# Reading a nanobody interface with ribosomal protein uL23

The target is bacterial uL23, a protein of the large ribosomal subunit. The site combines its N-terminal stretch, a hydrophobic helix end and its acidic C-terminal tail.

Target sequence: MIPQEIIIRPILTEKSTELEAVNNQYTFEVHRAANKIEIRKAVEMVFGVRVDKVRTMVMRGNLRRVGRFTGKTRQWKKAVVTLHSGDAIDLYGED

Starting nanobody: EVQLVESGGGLVQAGGSLRLSCVASGITIRDNTMAWYRQPPGNERDWVATILRKNTNYADSVKGRFTVSRDNAKNTLYLQMNSLEPEDTATYYCWDYYNRIWGQGTLVTVSS

Folding the sequences together gives this model.
Amino acid sequence: MIPQEIIIRPILTEKSTELEAVNNQYTFEVHRAANKIEIRKAVEMVFGVRVDKVRTMVMRGNLRRVGRFTGKTRQWKKAVVTLHSGDAIDLYGED
Amino acid sequence: EVQLVESGGGLVQAGGSLRLSCVASGITIRDNTMAWYRQPPGNERDWVATILRKNTNYADSVKGRFTVSRDNAKNTLYLQMNSLEPEDTATYYCWDYYNRIWGQGTLVTVSS
Repeated sequence: MIPQEIIIRPILTEKSTELEAVNNQYTFEVHRAANKIEIRKAVEMVFGVRVDKVRTMVMRGNLRRVGRFTGKTRQWKKAVVTLHSGDAIDLYGED
Repeated sequence: EVQLVESGGGLVQAGGSLRLSCVASGITIRDNTMAWYRQPPGNERDWVATILRKNTNYADSVKGRFTVSRDNAKNTLYLQMNSLEPEDTATYYCWDYYNRIWGQGTLVTVSS
């Protein structure tokens, strides 16, 4: 899996924005098959930063309701990445 | 209804320039990682460039010659290709990592 395929989008919420400001932590949706080592390398390559720690969580979307036949909604992987002191990622700014 | 449509390909002489466009409809691409890939004749698709917000990354073979950009108001991704070489001949595709959709491709042919 190439690093460019791993980072899908930033998760930009009030909570994730606070983590950036307070803990130098950045939250992304990442490819479900990516492990922590691959995520670290992807973030370091894509953003040109040094990563201290990666945490991952498998998230579930809403289950389709009972009453129509069900299938699970998309599982997705969230990564919280702690950057080395002095490094930052700018996920804001004008496009 | 959801689609990415590439345009701007064509025949160009070595050393020339082209700008490719990828217009998204039915989805918004602003917050997604978007990429350009290319498929040379008879070969697999190769990664060319990626953009996530203001952050851009390029394959070594195109670094310094190609520039990826995005116009969020037009929901459009661009690839400016300068100093084109015959090895750049390929069908160019845009890719949305979040929605997992490809465009149909636009052919670029670079003659010597």

None of these binders has been made or assayed; structures and outcomes alike are predictions. Numbering is sequential along each chain, and residues belong to the nanobody unless marked as the target's. Each candidate is made from, and compared with, the incumbent, the best design so far.

## The loops around the target's N-terminal stretch

Do Thr33 to Ile in CDR1, with Leu52 to Gln and Asn55 to Arg in CDR2, weaken predicted binding?

Result: Yes, greatly. In the incumbent, Thr33 hydrogen-bonds to the backbone of target Ile7 and Ile8, Leu52 rests against target Pro10 and Phe47, and Asn55 meets target Phe47 and Asp90. The candidate cannot be placed reliably. Losing a hydroxyl and making a hydrophobic contact polar may both contribute.

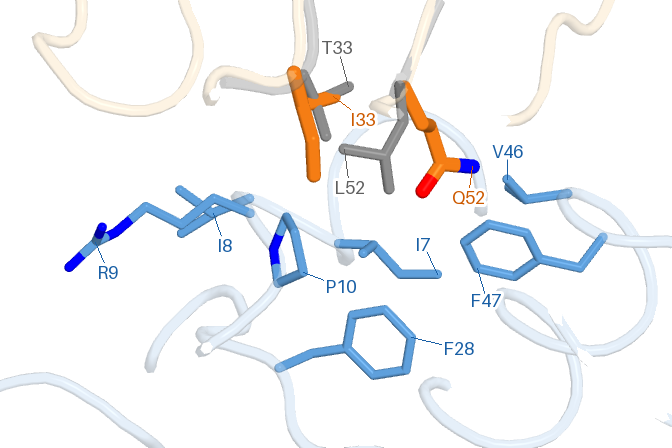
Leu52 to Gln and Thr33 to Ile are overlaid on the earlier pose near target Ile8 and Phe47, with old side chains gray, new ones orange and target residues blue. Each close-up shows one of several predicted models, with close polar atoms joined by dashes; the discussion ignores those that don't recur across predictions.

Is the variant with Arg30 to His, Asn32 to Tyr and Tyr98 to Asn predicted to bind less well than the incumbent?

Result: Yes, less well. In CDR1, Tyr32 gains packing against target Arg9, while His30 has no lasting contact. In CDR3, Asn98 trades the ring's contacts with target Ile8, Arg9 and Glu29 for a hydrogen bond to target Arg64, probably a poor exchange.

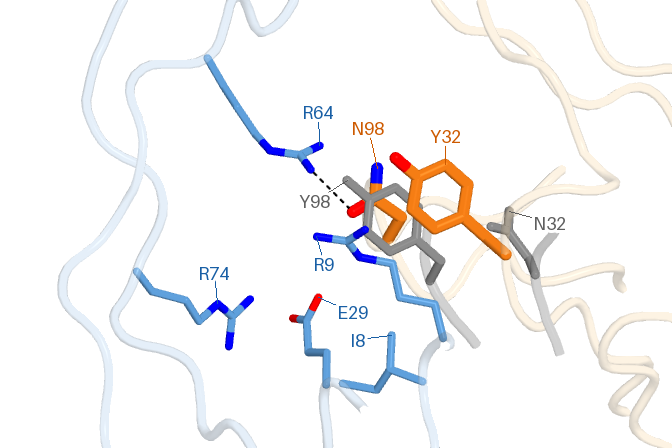
Tyr98 to Asn and Asn32 to Tyr appear with target Ile8, Arg9, Glu29 and Arg64.

Do Arg30 to Gly, Lys54 to Arg and Tyr98 to Arg improve recognition of the target?

Result: No, predicted recognition worsens sharply, and no dependable complex emerges. Arg98 would bring positive charge beside target Arg9, and Arg54 may not reproduce the salt bridge from Lys54 to target Asp90.

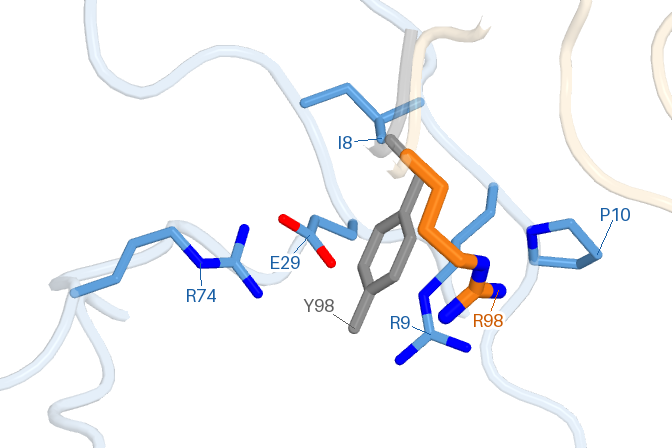
Tyr98 to Arg is overlaid on the earlier pose beside target Ile8, Arg9 and Glu29.

Do Arg30 to Val and Asp31 to Gly make the nanobody a weaker binder?

Result: Yes, much weaker in the model, with its position uncertain. Arg30 only grazes target Asp95, as Asp31 does target Arg9 and Pro10, so the contacts do not explain the loss.

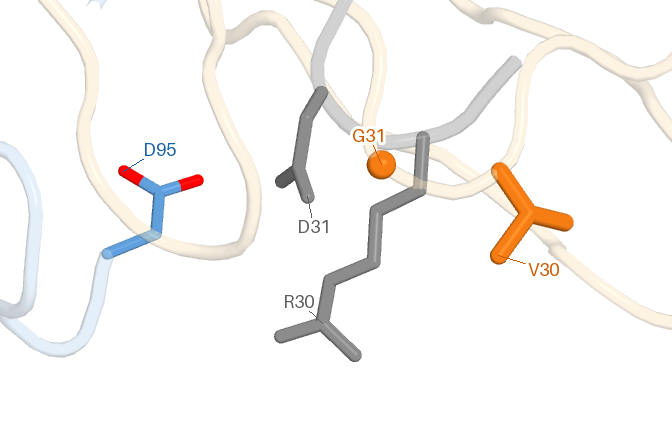
Asp31 to Gly and Arg30 to Val appear with target Asp95.

## CDR2 at the hydrophobic patch, CDR3 across the site

Does the variant with Asn57 to His and Tyr97 to Leu bind less well than the incumbent?

Result: No, it is predicted to bind better, and both edits carry forward. His57 keeps the packing and backbone hydrogen bond with target Val46 and also reaches target Met45. Leu97 stays against target Glu5 but gives up target Gln4, while Ile101 newly meets target Val66. Broader hydrophobic contact may explain the gain, though neither edit is isolated.

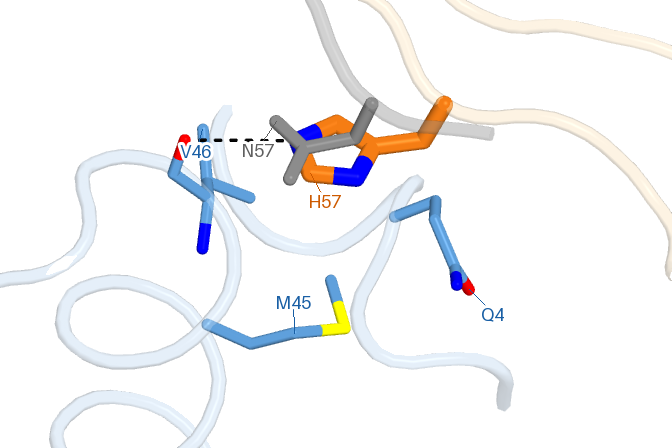
Asn57 to His appears beside target Gln4, Met45 and Val46.

Do Tyr98 to Phe and Asn99 to Gly confer better recognition?

Result: No, computed recognition is far worse, with no clear binding orientation. Phe lacks the hydroxyl that probably supplies the incumbent's hydrogen bond from Tyr98 to target Arg9. Asn99 merely brushes target Arg65, but glycine could loosen CDR3.

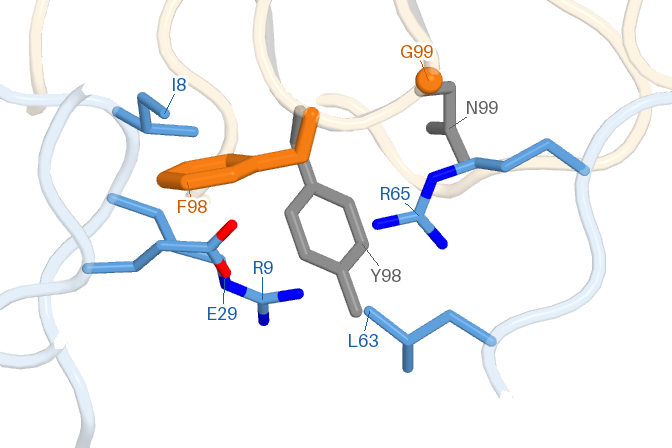
Tyr98 to Phe and Asn99 to Gly are overlaid on the earlier pose near target Arg9 and Arg65.

Do Leu52 to Phe and Asn55 to His weaken binding?

Result: Yes, predicted binding is weaker. Phe52 keeps target Ile7 and Phe47 and adds target Arg9, Pro10, Phe28 and Leu91, while His55 stays against target Phe47. However, Asp31 loses its salt bridge to target Arg9. More contact need not mean a better fit.

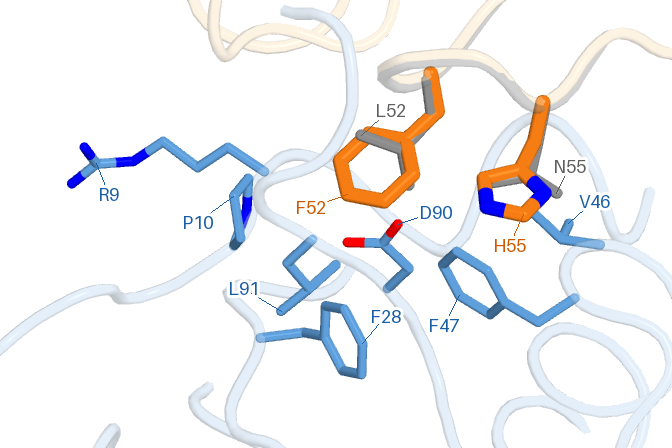
Leu52 to Phe and Asn55 to His appear among target Pro10, Phe28, Phe47 and Leu91.

Does the variant with Ala35 to Tyr and Leu52 to Phe bind less well?

Result: Yes, far less well by prediction, and its placement is unresolved. Ala35, at the end of CDR1, has no persistent target contact. A ring there, along with another at 52, may crowd the binding face.

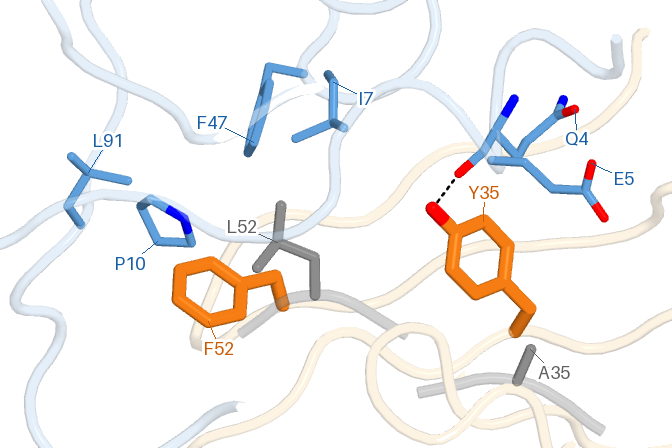
Leu52 to Phe and Ala35 to Tyr appear with target Gln4, Glu5, Ile7 and Phe47.

Do Leu52 to Ser and Asn99 to Asp improve recognition?

Result: No, modelled recognition falls steeply, leaving no trustworthy complex. Small, polar serine probably cannot cover target Ile7 and Phe47 as leucine does, although the new charge at 99 may also matter.

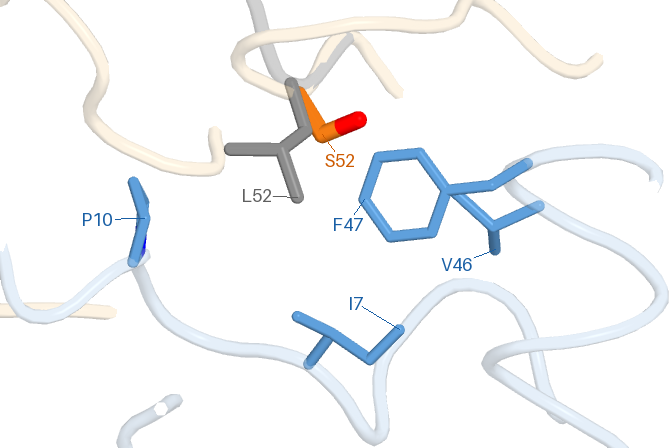
Leu52 to Ser is overlaid on the earlier pose near target Ile7, Pro10 and Phe47.

## The charged rim and its neighbours

Do Leu52 to Asn and Arg100 to Tyr make a weaker binder?

Result: Yes, far weaker as computed, with no reliable orientation. The CDR3 edit removes a positive charge near target Arg74, but any relief may be outweighed by disturbing the packing there and putting an amide against target Ile7 and Phe47.

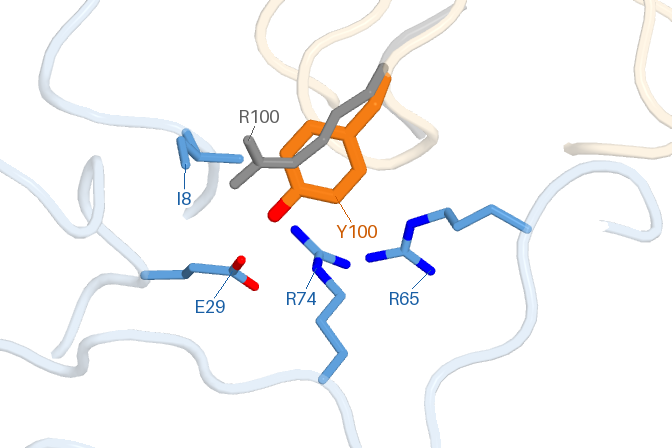
Arg100 to Tyr is overlaid on the earlier pose near target Glu29, Arg65 and Arg74.

Does the variant with Thr50 to Asp and Tyr98 to Phe bind less well than the incumbent?

Result: Yes, it is expected to bind much less well, and its contacts are uncertain. Thr50 in CDR2 lies against target Gln4, where aspartate might bury a charge. The Tyr98 hydroxyl is again missing, and again not as the only change.

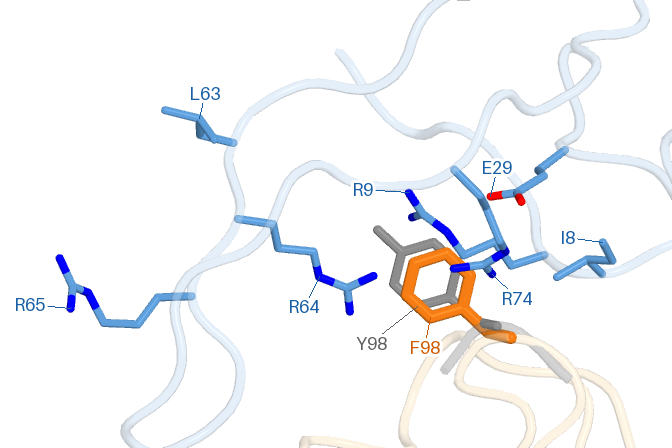
Tyr98 to Phe appears with target Ile8, Arg9 and Glu29.

Do Asp31 to Glu and Arg100 to Phe confer improved recognition?

Result: No, predicted recognition worsens greatly. Glu31 keeps the charge but loses the salt bridge, only skimming target Arg9, Pro10 and Leu12. Phe100 loses contact with target Arg74 and finds no replacement.

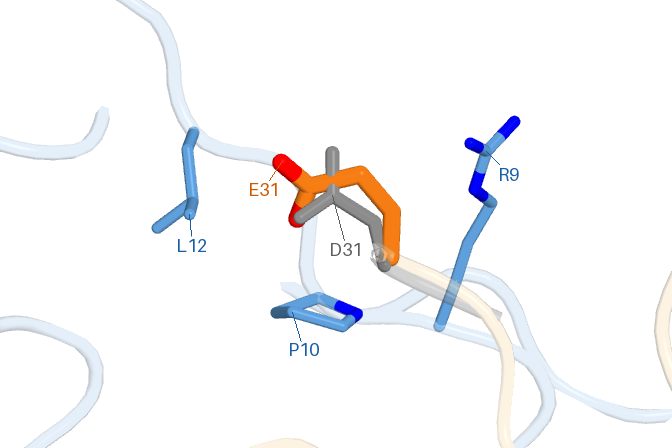
Asp31 to Glu appears beside target Arg9, Pro10 and Leu12.

Do Ala35 to Met, Leu52 to Val and Lys54 to Met weaken binding?

Result: Yes, severely in the prediction, which settles on no clear arrangement. Methionine cannot form the salt bridge from Lys54 to target Asp90, valine may fall short of target Ile7 and Phe47, and Met35 adds bulk.

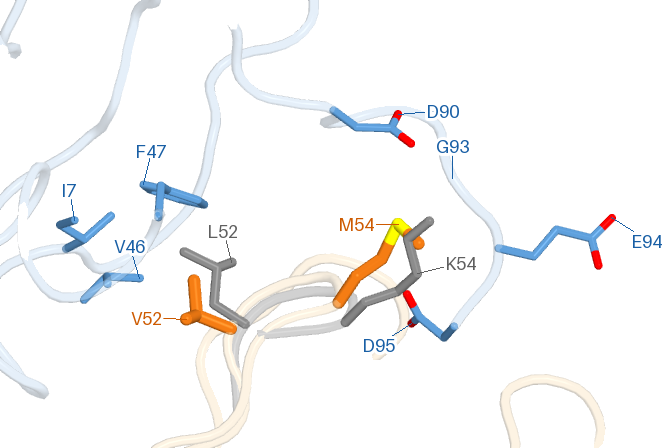
Leu52 to Val and Lys54 to Met are overlaid on the earlier pose near target Ile7, Phe47 and Asp90.

## The surface from the target's tail to its helices

Does the variant with Asn32 to Thr, Arg53 to Tyr and Asn55 to Tyr bind less well?

Result: No, it is predicted to bind better and becomes the incumbent. Tyr53 exchanges a hydrogen bond to the backbone of target Leu91 for packing against target Pro10 and Leu91. Tyr55 keeps target Phe47, adds target Ile89 and hydrogen-bonds to the backbone of target Asp90. Thr32 settles against target Arg9. Aromatic cover of this nonpolar surface plausibly outweighs the losses: Asp31 and Tyr98 no longer bond to target Arg9, and Leu52 leaves target Ile7.

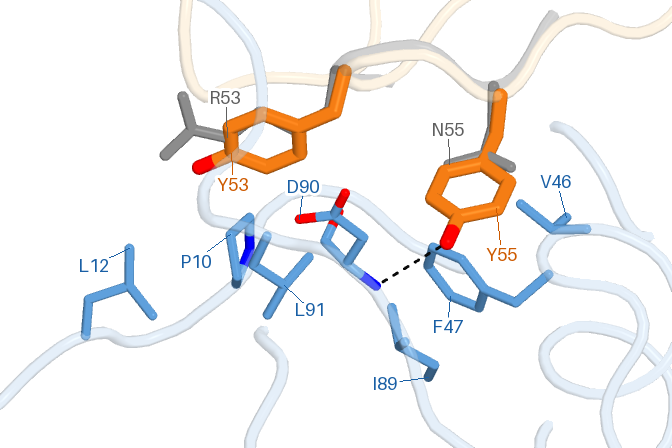
Arg53 to Tyr and Asn55 to Tyr appear among target Pro10, Phe47, Ile89, Asp90 and Leu91.

Do Thr50 to Leu and Tyr98 to Asn improve recognition?

Result: No, modelled recognition worsens. Leu50 still meets target Gln4, but Asn98 retains only target Ile8, losing target Arg9 and Glu29. Packing also lapses between Thr33 and target Ile8, and between framework Trp47 and target Ile2. The missing ring is again a likely cost.

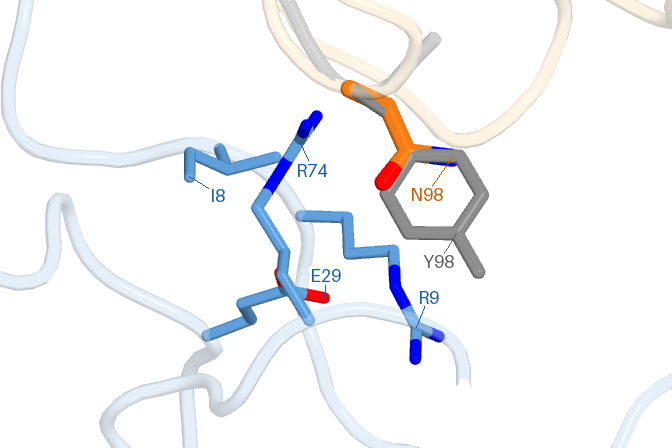
Tyr98 to Asn appears with target Ile8, Arg9 and Glu29.

Do Asp31 to Thr and His57 to Gln make a weaker binder?

Result: No, a stronger one by prediction, and both edits are kept. Gln57 hydrogen-bonds to the backbone of target Met45 as well as Val46, which may suit this helix end, and its packing shifts from target Met45 to Gln4. Thr31 remains as marginal as the aspartate. Elsewhere, Arg30 and Lys54 gain hydrogen bonds to the target's tail, Leu52 regains target Pro10, and Thr50 leaves target Gln4.

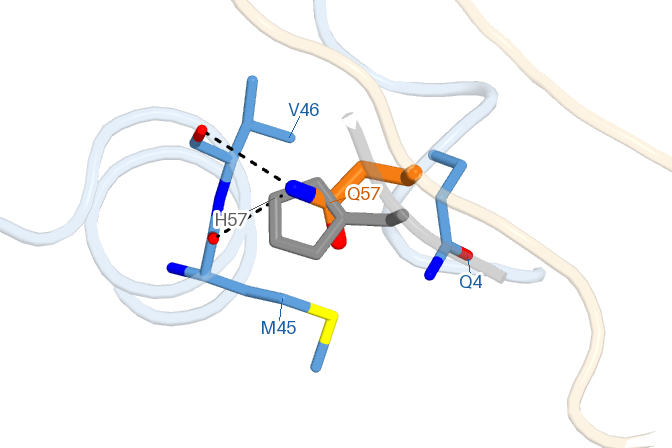
His57 to Gln appears beside target Gln4, Met45 and Val46.

## The whole interface

The best design, predicted to bind far better than the start, carries Asp31 to Thr, Asn32 to Thr, Arg53 to Tyr, Asn55 to Tyr, Asn57 to Gln and Tyr97 to Leu.

Final sequence: EVQLVESGGGLVQAGGSLRLSCVASGITIRTTTMAWYRQPPGNERDWVATILYKYTQYADSVKGRFTVSRDNAKNTLYLQMNSLEPEDTATYYCWDLYNRIWGQGTLVTVSS

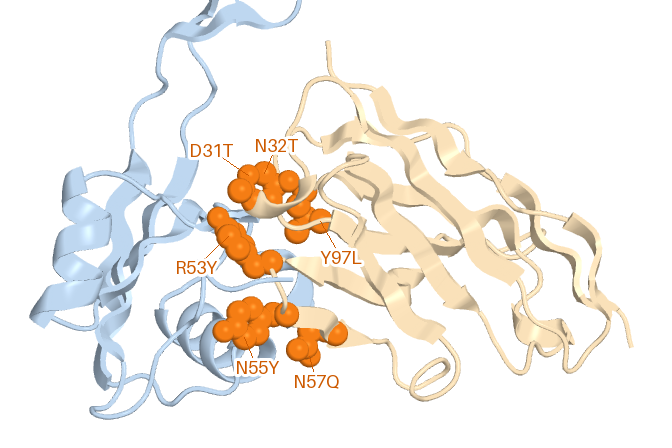
The final complex shows the target in pale blue and the nanobody in pale orange, with side chains that differ from the start as orange spheres.

The predictions favor a CDR2 that covers target Pro10, Phe47, Ile89 and Leu91, with leucine at 52 and tyrosines at 53 and 55. Around it they favor Thr33 and Gln57 hydrogen-bonding to the target's backbone, Tyr98 across target Ile8, Arg9 and Glu29, and positive Lys54, Arg30 and framework Arg70 facing the acidic tail.

Because the edits come in groups, these preferences are inferences. The predictions disfavor candidates that resize Leu52 or make it polar, replace Tyr98, enlarge Ala35, or swap Arg100 for an aromatic residue, despite the like charge beside it.